Student: How does a nanobody grip a mostly helical surface where greasy side chains lie among charged and polar ones? Our target is a globin domain-containing protein from Sphingomonadaceae.

Target sequence: MTPHQINLVKTTFVYALPISDAVAADFYDRLFAACPHLRKLFAMDMTAQRQKLMMTLTAIVADLDNLDQLVPMVAELARRHVGYGARDEHYAPVGAALVETLRNALGPRFTSDVEAAWGAAYGLLSSAMIQATRKAA

Starting nanobody: EVQLVESGGGLVQPGGSLRLSCAASDYISSFLLGGWYRQAPGKGREFVAAILRSRTILYADSVKGRFTISRDNSKNTVYLQMNSLRAEDTAVYYCAAISEGSDLYLYWGQGTQVTVSS

Co-folded model of the target and the binder:
């Protein structure tokens, strides 16, 4: 990712924070519409899950330019997701749901450059999580 | 429970300056985010400025070059220095913070009114 792309992700994310619960709710609605079978992996309280999603995203976004902090955090996240039953094939639908959620939340601020920056950030995150899972196996 | 208390708002003429402060009621040794948002009547909360734990500082385009965010960890306080104020800056300004820990929350202050008028 370029420094400009990192700045675009951080900036657009902080614009969405005031509506973070609505953003998380929209994300899960989209994810479960695309992949209804994934709902069984999230059988716990969705209020807590929405908060956990937004706080996890905040931590990742805050450290996009700090690999020493980001790499261990991503490895930990990958280990937890395997324990939950997540598989490599789930990353594409999750990414699609995330991008569409951000497009809806950010409106005119979700330019083609912003979309590309979030795509690069998610690509980095998902690739690192998949690699961490494969090394553990 | 953490409470955020804003201060420093008021009435100021265009071109003037104000300094907003945000103090936490409890100890916050580290932040994922400390920031400022504002809300004009009939509008949603708009991002103004943030400082992240990596020391990255972010500004909305409308305030770049005029506003400066800073943090004083010894006083557990986040500041917003607002210079060259314009009528469009009139709003209630809210402090926001996200602490590190297992019970992460986005905390909001009560708000402080900033009015820029002749």
């Amino acid at each position: 990712m370029t420094p400009h792309q990192i700045n675009l992700v951080k900036t657009t994310f902080v614009y969405a924070l005031p509506i973070s619960d609505a953003v998380a709710a929209d994300f899960y609605d989209r994810l479960f519409a695309a992949c209804p079978h994934l709902r069984k992996l999230f059988a716990m309280d969705m209020t807590a899950q929405r908060q956990k999603l937004m706080m996890t995203l905040t931590a990742i976004v805050a450290d996009l330019d700090n690999l020493d902090q980001l790499v261990p955090m991503v490895a930990e996240l990958a280990r937890r997701h395997v324990g939950y039953g997540a598989r490599d094939e789930h990353y594409a639908p999750v990414g699609a749901a995330l991008v569409e959620t951000l497009r809806n939340a950010l409106g005119p601020r979700f330019t083609s450059d912003v979309e590309a920056a979030w795509g690069a950030a998610y690509g980095l995150l998902s690739s690192a999580m998949i690699q961490a899972t494969r090394k553990a196996a | 429970e953490v409470q955020l208390v804003e201060s420093g708002g008021g009435l100021v003429q265009p071109g003037g300056s104000l300094r907003l402060s945000c103090a936490a009621s409890d100890y916050i040794s580290s932040f994922l985010l400390g920031g400022w948002y504002r809300q004009a009547p009939g509008k949603g909360r708009e991002f103004v400025a943030a400082i992240l734990r990596s020391r990255t500082i972010l500004y909305a385009d409308s305030v770049k070059g005029r506003f400066t965010i800073s943090r004083d960890n010894s006083k557990n306080t986040v500041y917003l220095q607002m210079n060259s104020l314009r009528a469009e800056d009139t709003a209630v300004y809210y402090c926001a913070a996200i602490s590190e820990g297992s019970d992460l929350y986005l905390y909001w202050g009560q708000g402080t009114q900033v009015t820029v008028s002749s």

Tutor: It has to cover the hydrocarbon without leaving buried polar groups unpaired. All structures and binding effects here are computed judgments of a modelled interface, not measurements. Numbering runs sequentially along each chain. Each round makes substitutions in the reference, the best nanobody so far.

Student: What does R53T/L58G do? In CDR2, R53 forms a salt bridge with target D63, and L58 rests on target K10 and V14.

Tutor: It is predicted to diminish binding greatly. No reliable pose emerges. Losing either the charge pair or the leucine's packing could be responsible.

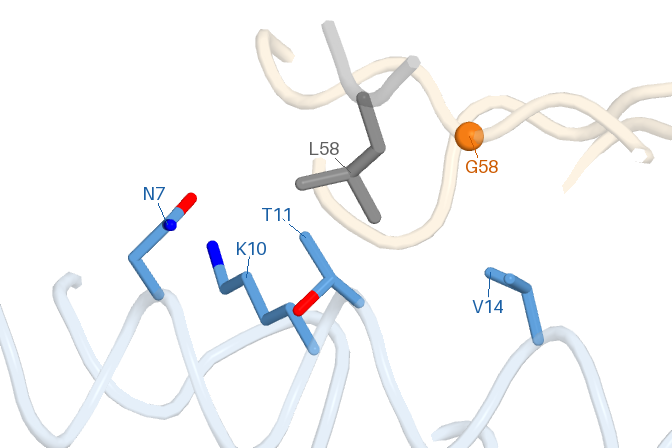
L58G is shown near target K10 and V14, with the old side chain gray, the new one orange and target residues blue. Here and below, any dashes link polar atoms that lie close in one sampled model; the text counts only contacts that most of the models share.

Student: And L104Y/Y105A in CDR3, where L104 touches target M55 and Y105 touches target Q51?

Tutor: Predicted binding is about unchanged, so the reference stays. Y104 still meets target M55, while A105 has no stable contact, suggesting that the lost ring is dispensable here.

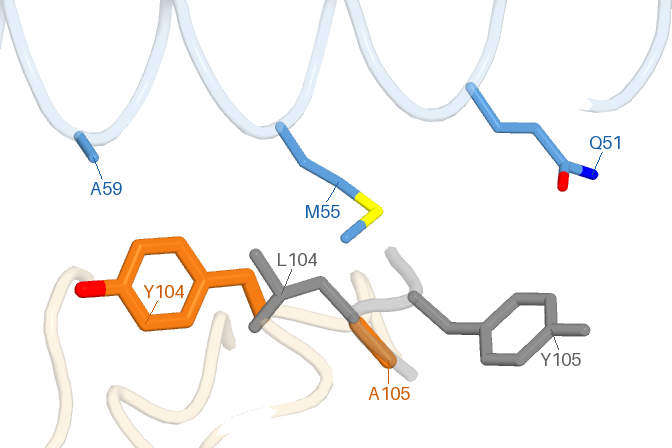
L104Y/Y105A is shown with target Q51 and M55.

Student: I98 lies against target T58. What about I98Y/L104F, which also replaces the leucine on target M55?

Tutor: Binding is expected to stay similar. Y98 reaches target M54, M55 and T58 and hydrogen-bonds to the M55 backbone, while F104 keeps the methionine contact. Extra contacts need not bring a gain.

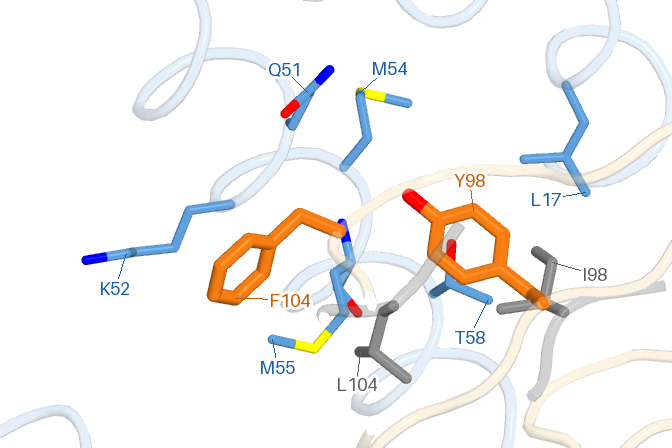
I98Y/L104F is shown with target M54, M55 and T58.

Student: How does L58M/Y105T fare, replacing the leucine on target K10 and V14 and the tyrosine on target Q51?

Tutor: This pair is predicted to diminish binding sharply. M58 keeps the leucine's partners and adds target T11, while T105 only grazes target Q51. The contacts hardly explain so large a loss.

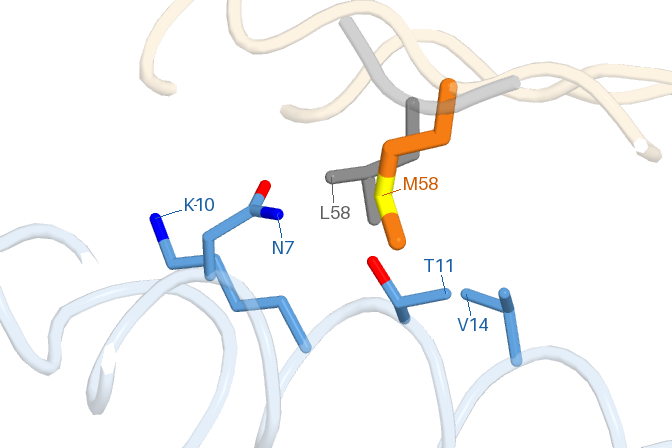
L58M is shown with target K10, T11 and V14.

Student: L52 leans on target K10, and L106 on target L17. What happens with L52H/L106Y?

Tutor: Predicted binding diminishes greatly. Without a trustworthy pose, I cannot tell which leucine is missed.

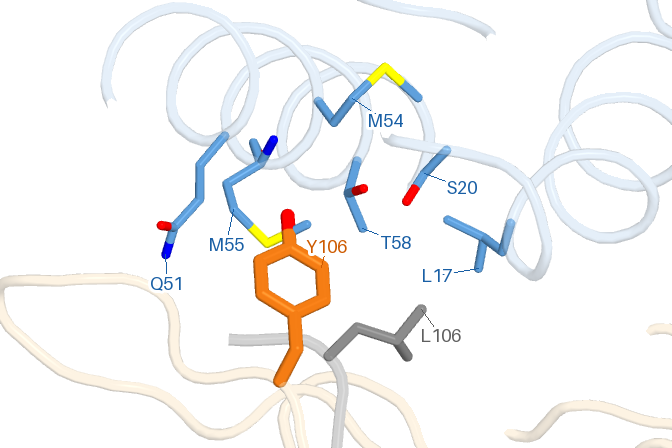
L106Y is laid onto the earlier design's pose near target L17, S20 and M54.

Student: And L52D/L58T/L106I, changing the leucines that cover target K10, V14 and L17?

Tutor: Together they are predicted to diminish binding severely. D52 forms a salt bridge with target K10, binder T58 meets target T11, and I106 only brushes target L17 and S20. Framework R45 also loses target P18. An exposed charge pair may not repay the lost nonpolar packing.

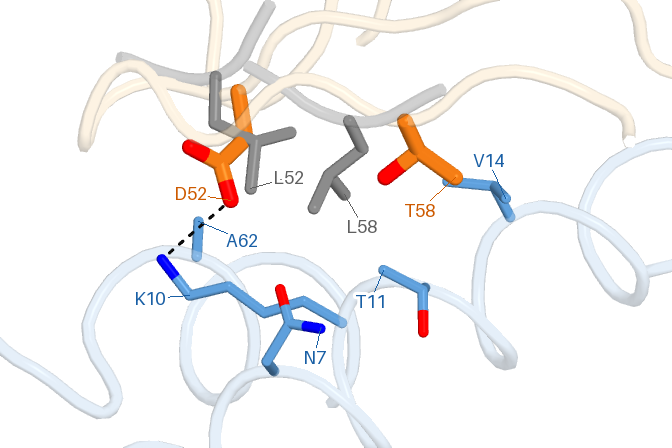
L52D/L58T is shown with target K10, T11 and V14.

Student: In CDR1, L32 touches target T58. What of L32F/L58I, which also reshapes the leucine on target K10 and V14?

Tutor: That is predicted to diminish binding. F32 sits on target A59 instead, and I58 contacts target K10, T11 and V14. Both remain hydrophobic, so shape may be the issue.

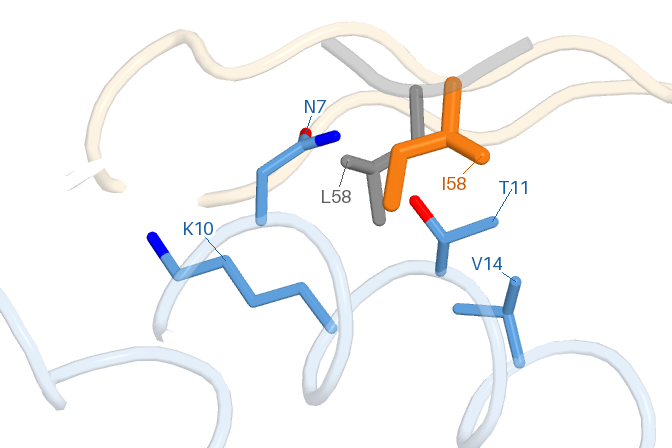
L58I is shown with target K10, T11 and V14.

Student: L33 only skims target V14 and L17, while L58 covers target K10 and V14. What does L33P/L58E give?

Tutor: Greatly diminished binding is predicted, with no dependable pose. Proline may distort CDR1, and glutamate may suit the target's valine poorly despite the lysine nearby.

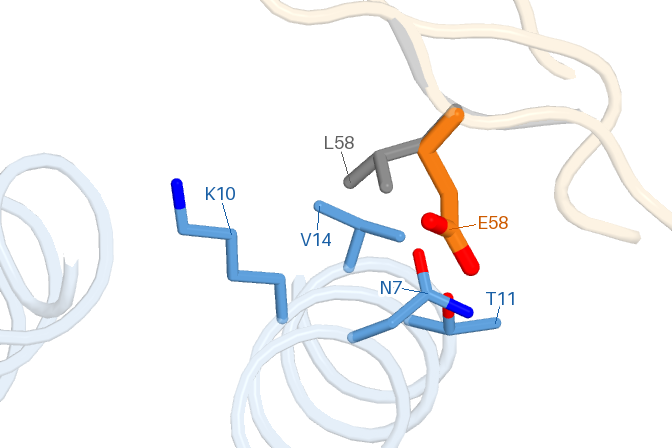
L58E is laid onto the earlier design's pose near target K10 and V14.

Student: What about F31M/I98V/Y105S? F31 has no stable partner, I98 touches target T58, and Y105 touches target Q51.

Tutor: Predicted binding holds about level. M31 remains unengaged, V98 retains target T58, and S105 grazes target M55. A smaller branched side chain seems sufficient at binder position 98.

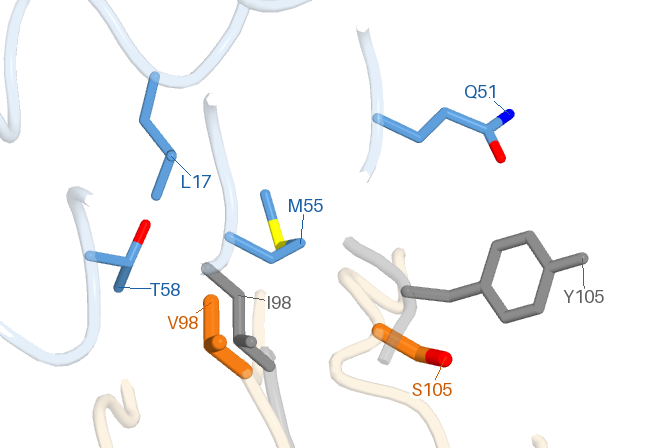
I98V/Y105S is shown with target Q51, M55 and T58.

Student: And L32I/L58Y, replacing one leucine on target T58 and another on target K10 and V14?

Tutor: This round is predicted to diminish binding heavily. The pose is uncertain, so a misfit of the branched isoleucine or the bulky ring is only a guess.

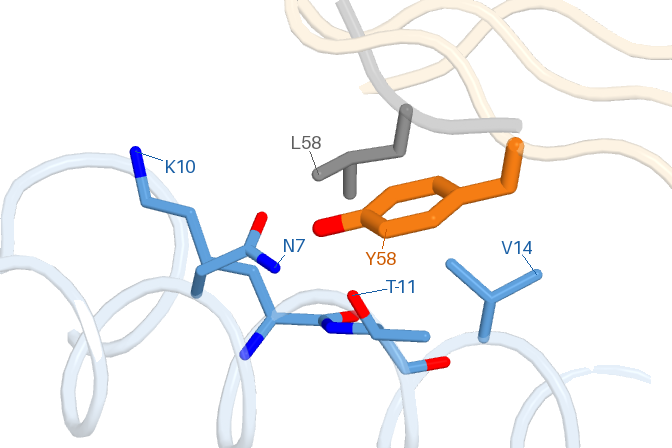
L58Y is shown with target K10 and V14.

Student: L52 touches target K10, T56 hydrogen-bonds to it, and Y105 meets target Q51. How does L52W/T56S/Y105F do?

Tutor: Binding is predicted to diminish. W52 spreads across target K10, F13, V14, T58, V61 and A62, but S56 loses the hydrogen bond, F105 makes only glancing contact, and R45 leaves target P18. Those losses may outweigh the wider coverage.

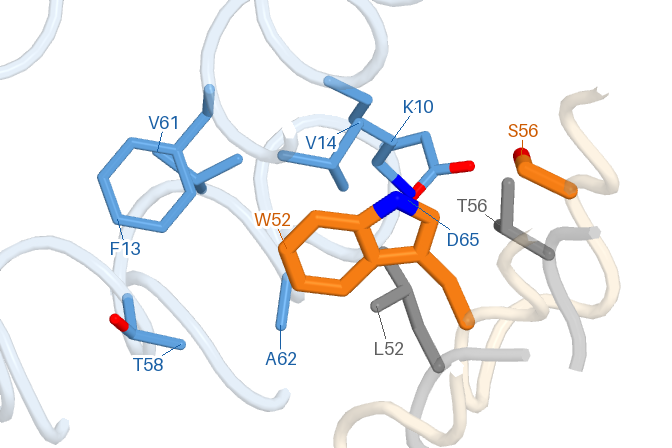
L52W/T56S is shown with target K10, F13, V61 and D65.

Student: What about L52Y/S54P? Besides L52 on target K10, it changes S54, which brushes target K10, A62 and D65.

Tutor: Little change in binding is predicted. Y52 hydrogen-bonds to the backbone of target K10 and contacts target K10, V14, V61 and A62, while P54 has no lasting partner. A ring apparently can fit here, without evident benefit.

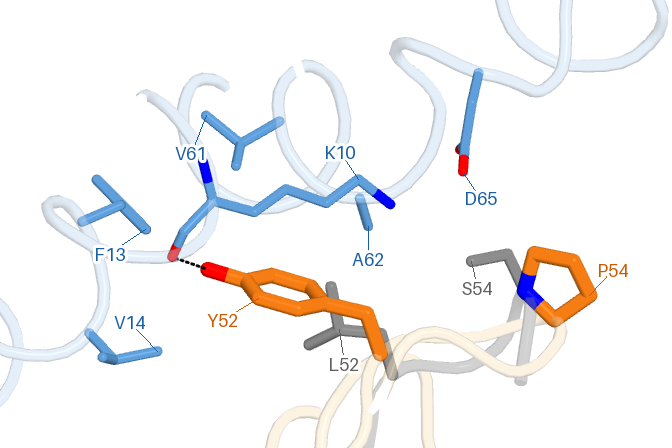
L52Y/S54P is shown with target K10, V14, V61 and A62.

Student: And L32F/Y105T/L106R, whose original residues touch target T58, Q51 and L17 respectively?

Tutor: It is predicted to diminish binding greatly, and no convincing pose appears. A charge beside target L17 could be costly, though the three effects cannot be separated.

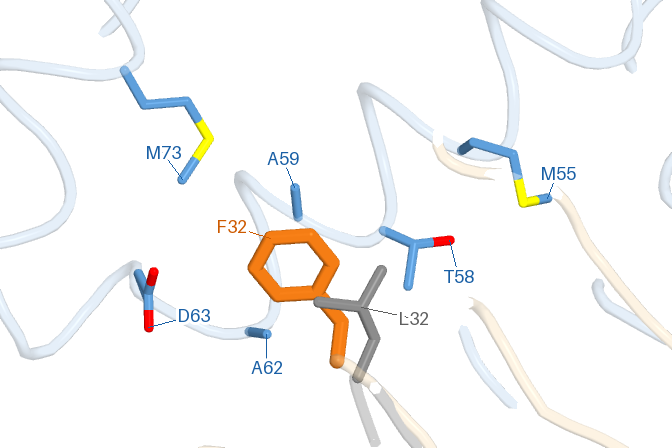
L32F is shown with target T58, A59 and A62.

Student: I57 has no stable contact, I98 rests on target T58, and L104 on target M55. What does I57L/I98V/L104P do?

Tutor: It is predicted to boost binding and becomes the reference. L57 stays unengaged, V98 keeps target T58, and P104 just grazes target Q51. Meanwhile Y105 gains a hydrogen bond to target S20 and packing against target M54, and L33 settles on target L17. Proline may restrain CDR3 in a useful shape, but no substitution is isolated.

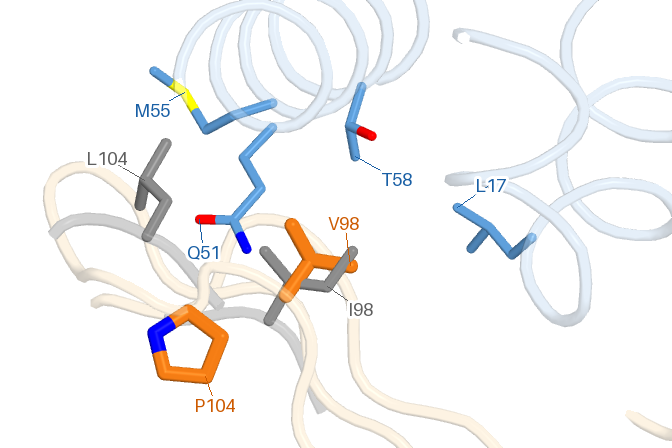
I98V/L104P is shown with target L17, Q51, M55 and T58.

Student: On that reference, what about L33V/G34T? L33 now contacts target L17, and G34 has no stable partner.

Tutor: The pair is predicted to boost binding and is carried forward. V33 only skims target V14, L17 and T58, and T34 has no lasting contact. The contacts don't explain the gain, which might come from better support of the loops.

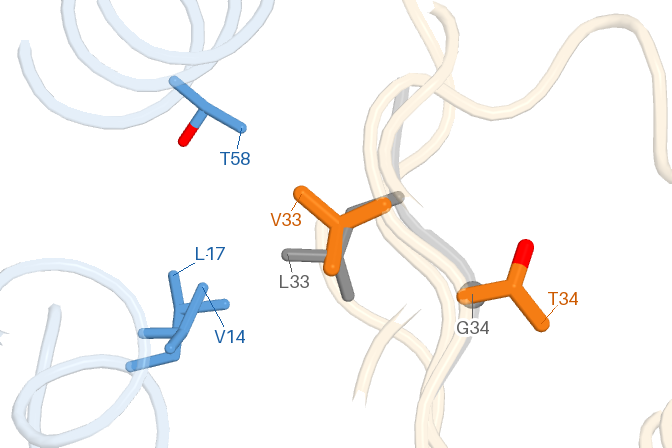
L33V/G34T is shown with target V14, L17 and T58.

Student: S54 now hydrogen-bonds to the backbone of target A62, and Y105 engages target S20, Q51, M54 and M55. What follows from S54G/Y105S?

Tutor: Predicted binding scarcely moves, and the reference stays. G54 loses its contact, but S105 hydrogen-bonds to target Q51, R53 leans on target A62, and P104 meets target M55. These may compensate, even as V98 leaves target L17.

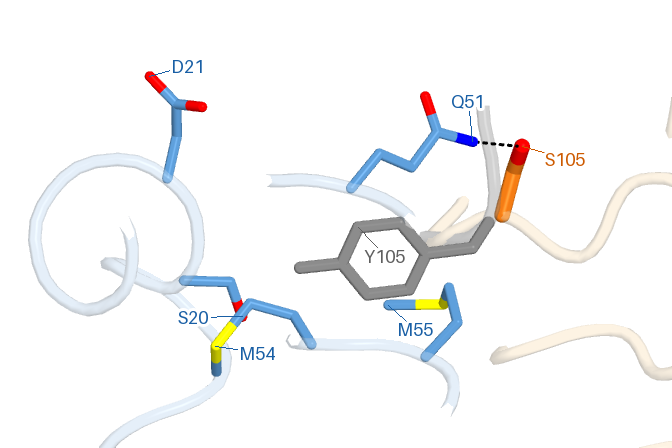
Y105S is shown with target S20, Q51, M54 and M55.

Student: And I28V/R55G, at two positions without stable target contacts?

Tutor: Binding is predicted to stay much the same. Neither new residue engages the target, and the loss of the hydrogen bond from T56 to target K10 seems tolerable.

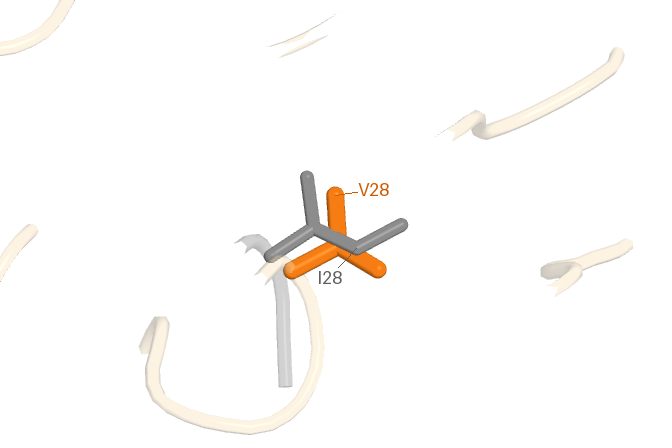
I28V is shown with no target residue close enough to draw.

Student: Which design is best overall?

Tutor: The one carrying L33V/G34T/I57L/I98V/L104P. Together these are predicted to boost binding greatly over the start, with a confidently modelled interface.

Final nanobody: EVQLVESGGGLVQPGGSLRLSCAASDYISSFLVTGWYRQAPGKGREFVAAILRSRTLLYADSVKGRFTISRDNSKNTVYLQMNSLRAEDTAVYYCAAVSEGSDPYLYWGQGTQVTVSS

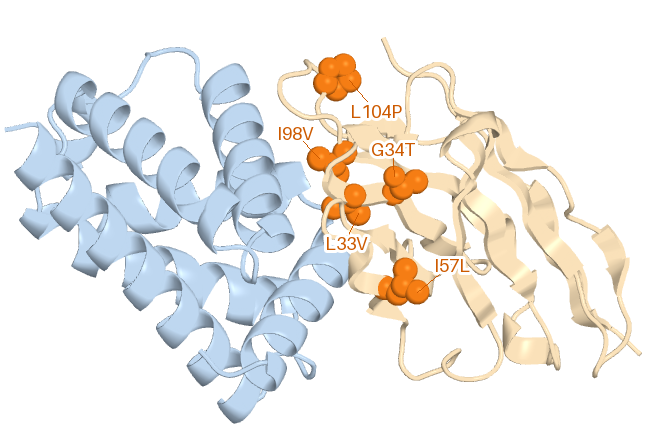
The final complex shows the target in pale blue and the binder in pale orange, with side chains that differ from the start as orange spheres.

Student: What does this target want from a binder?

Tutor: The predictions favor nonpolar packing edged by polar contacts. Framework Y37, F47, R45 and W108 cover the patch formed by target V14, Y15 and P18, although no round tests them. In CDR2, L52 and L58 lie against target K10, with L58 also on target V14, and R53 pairs with target D63. Binder L32 and V98 bring aliphatic side chains to target T58. Y105 reaches target S20, Q51, M54 and M55, yet small residues are tolerated in its place.

The predictions also favor keeping leucine at binder positions 58, 32 and 106. Every round replacing one fares worse, though always alongside other substitutions. They favor V33 with T34, and L57 with V98 and P104, as sets that may work through loop shape. They give no reason to trade leucine packing for charge, or to add aromatic bulk merely to make more contacts.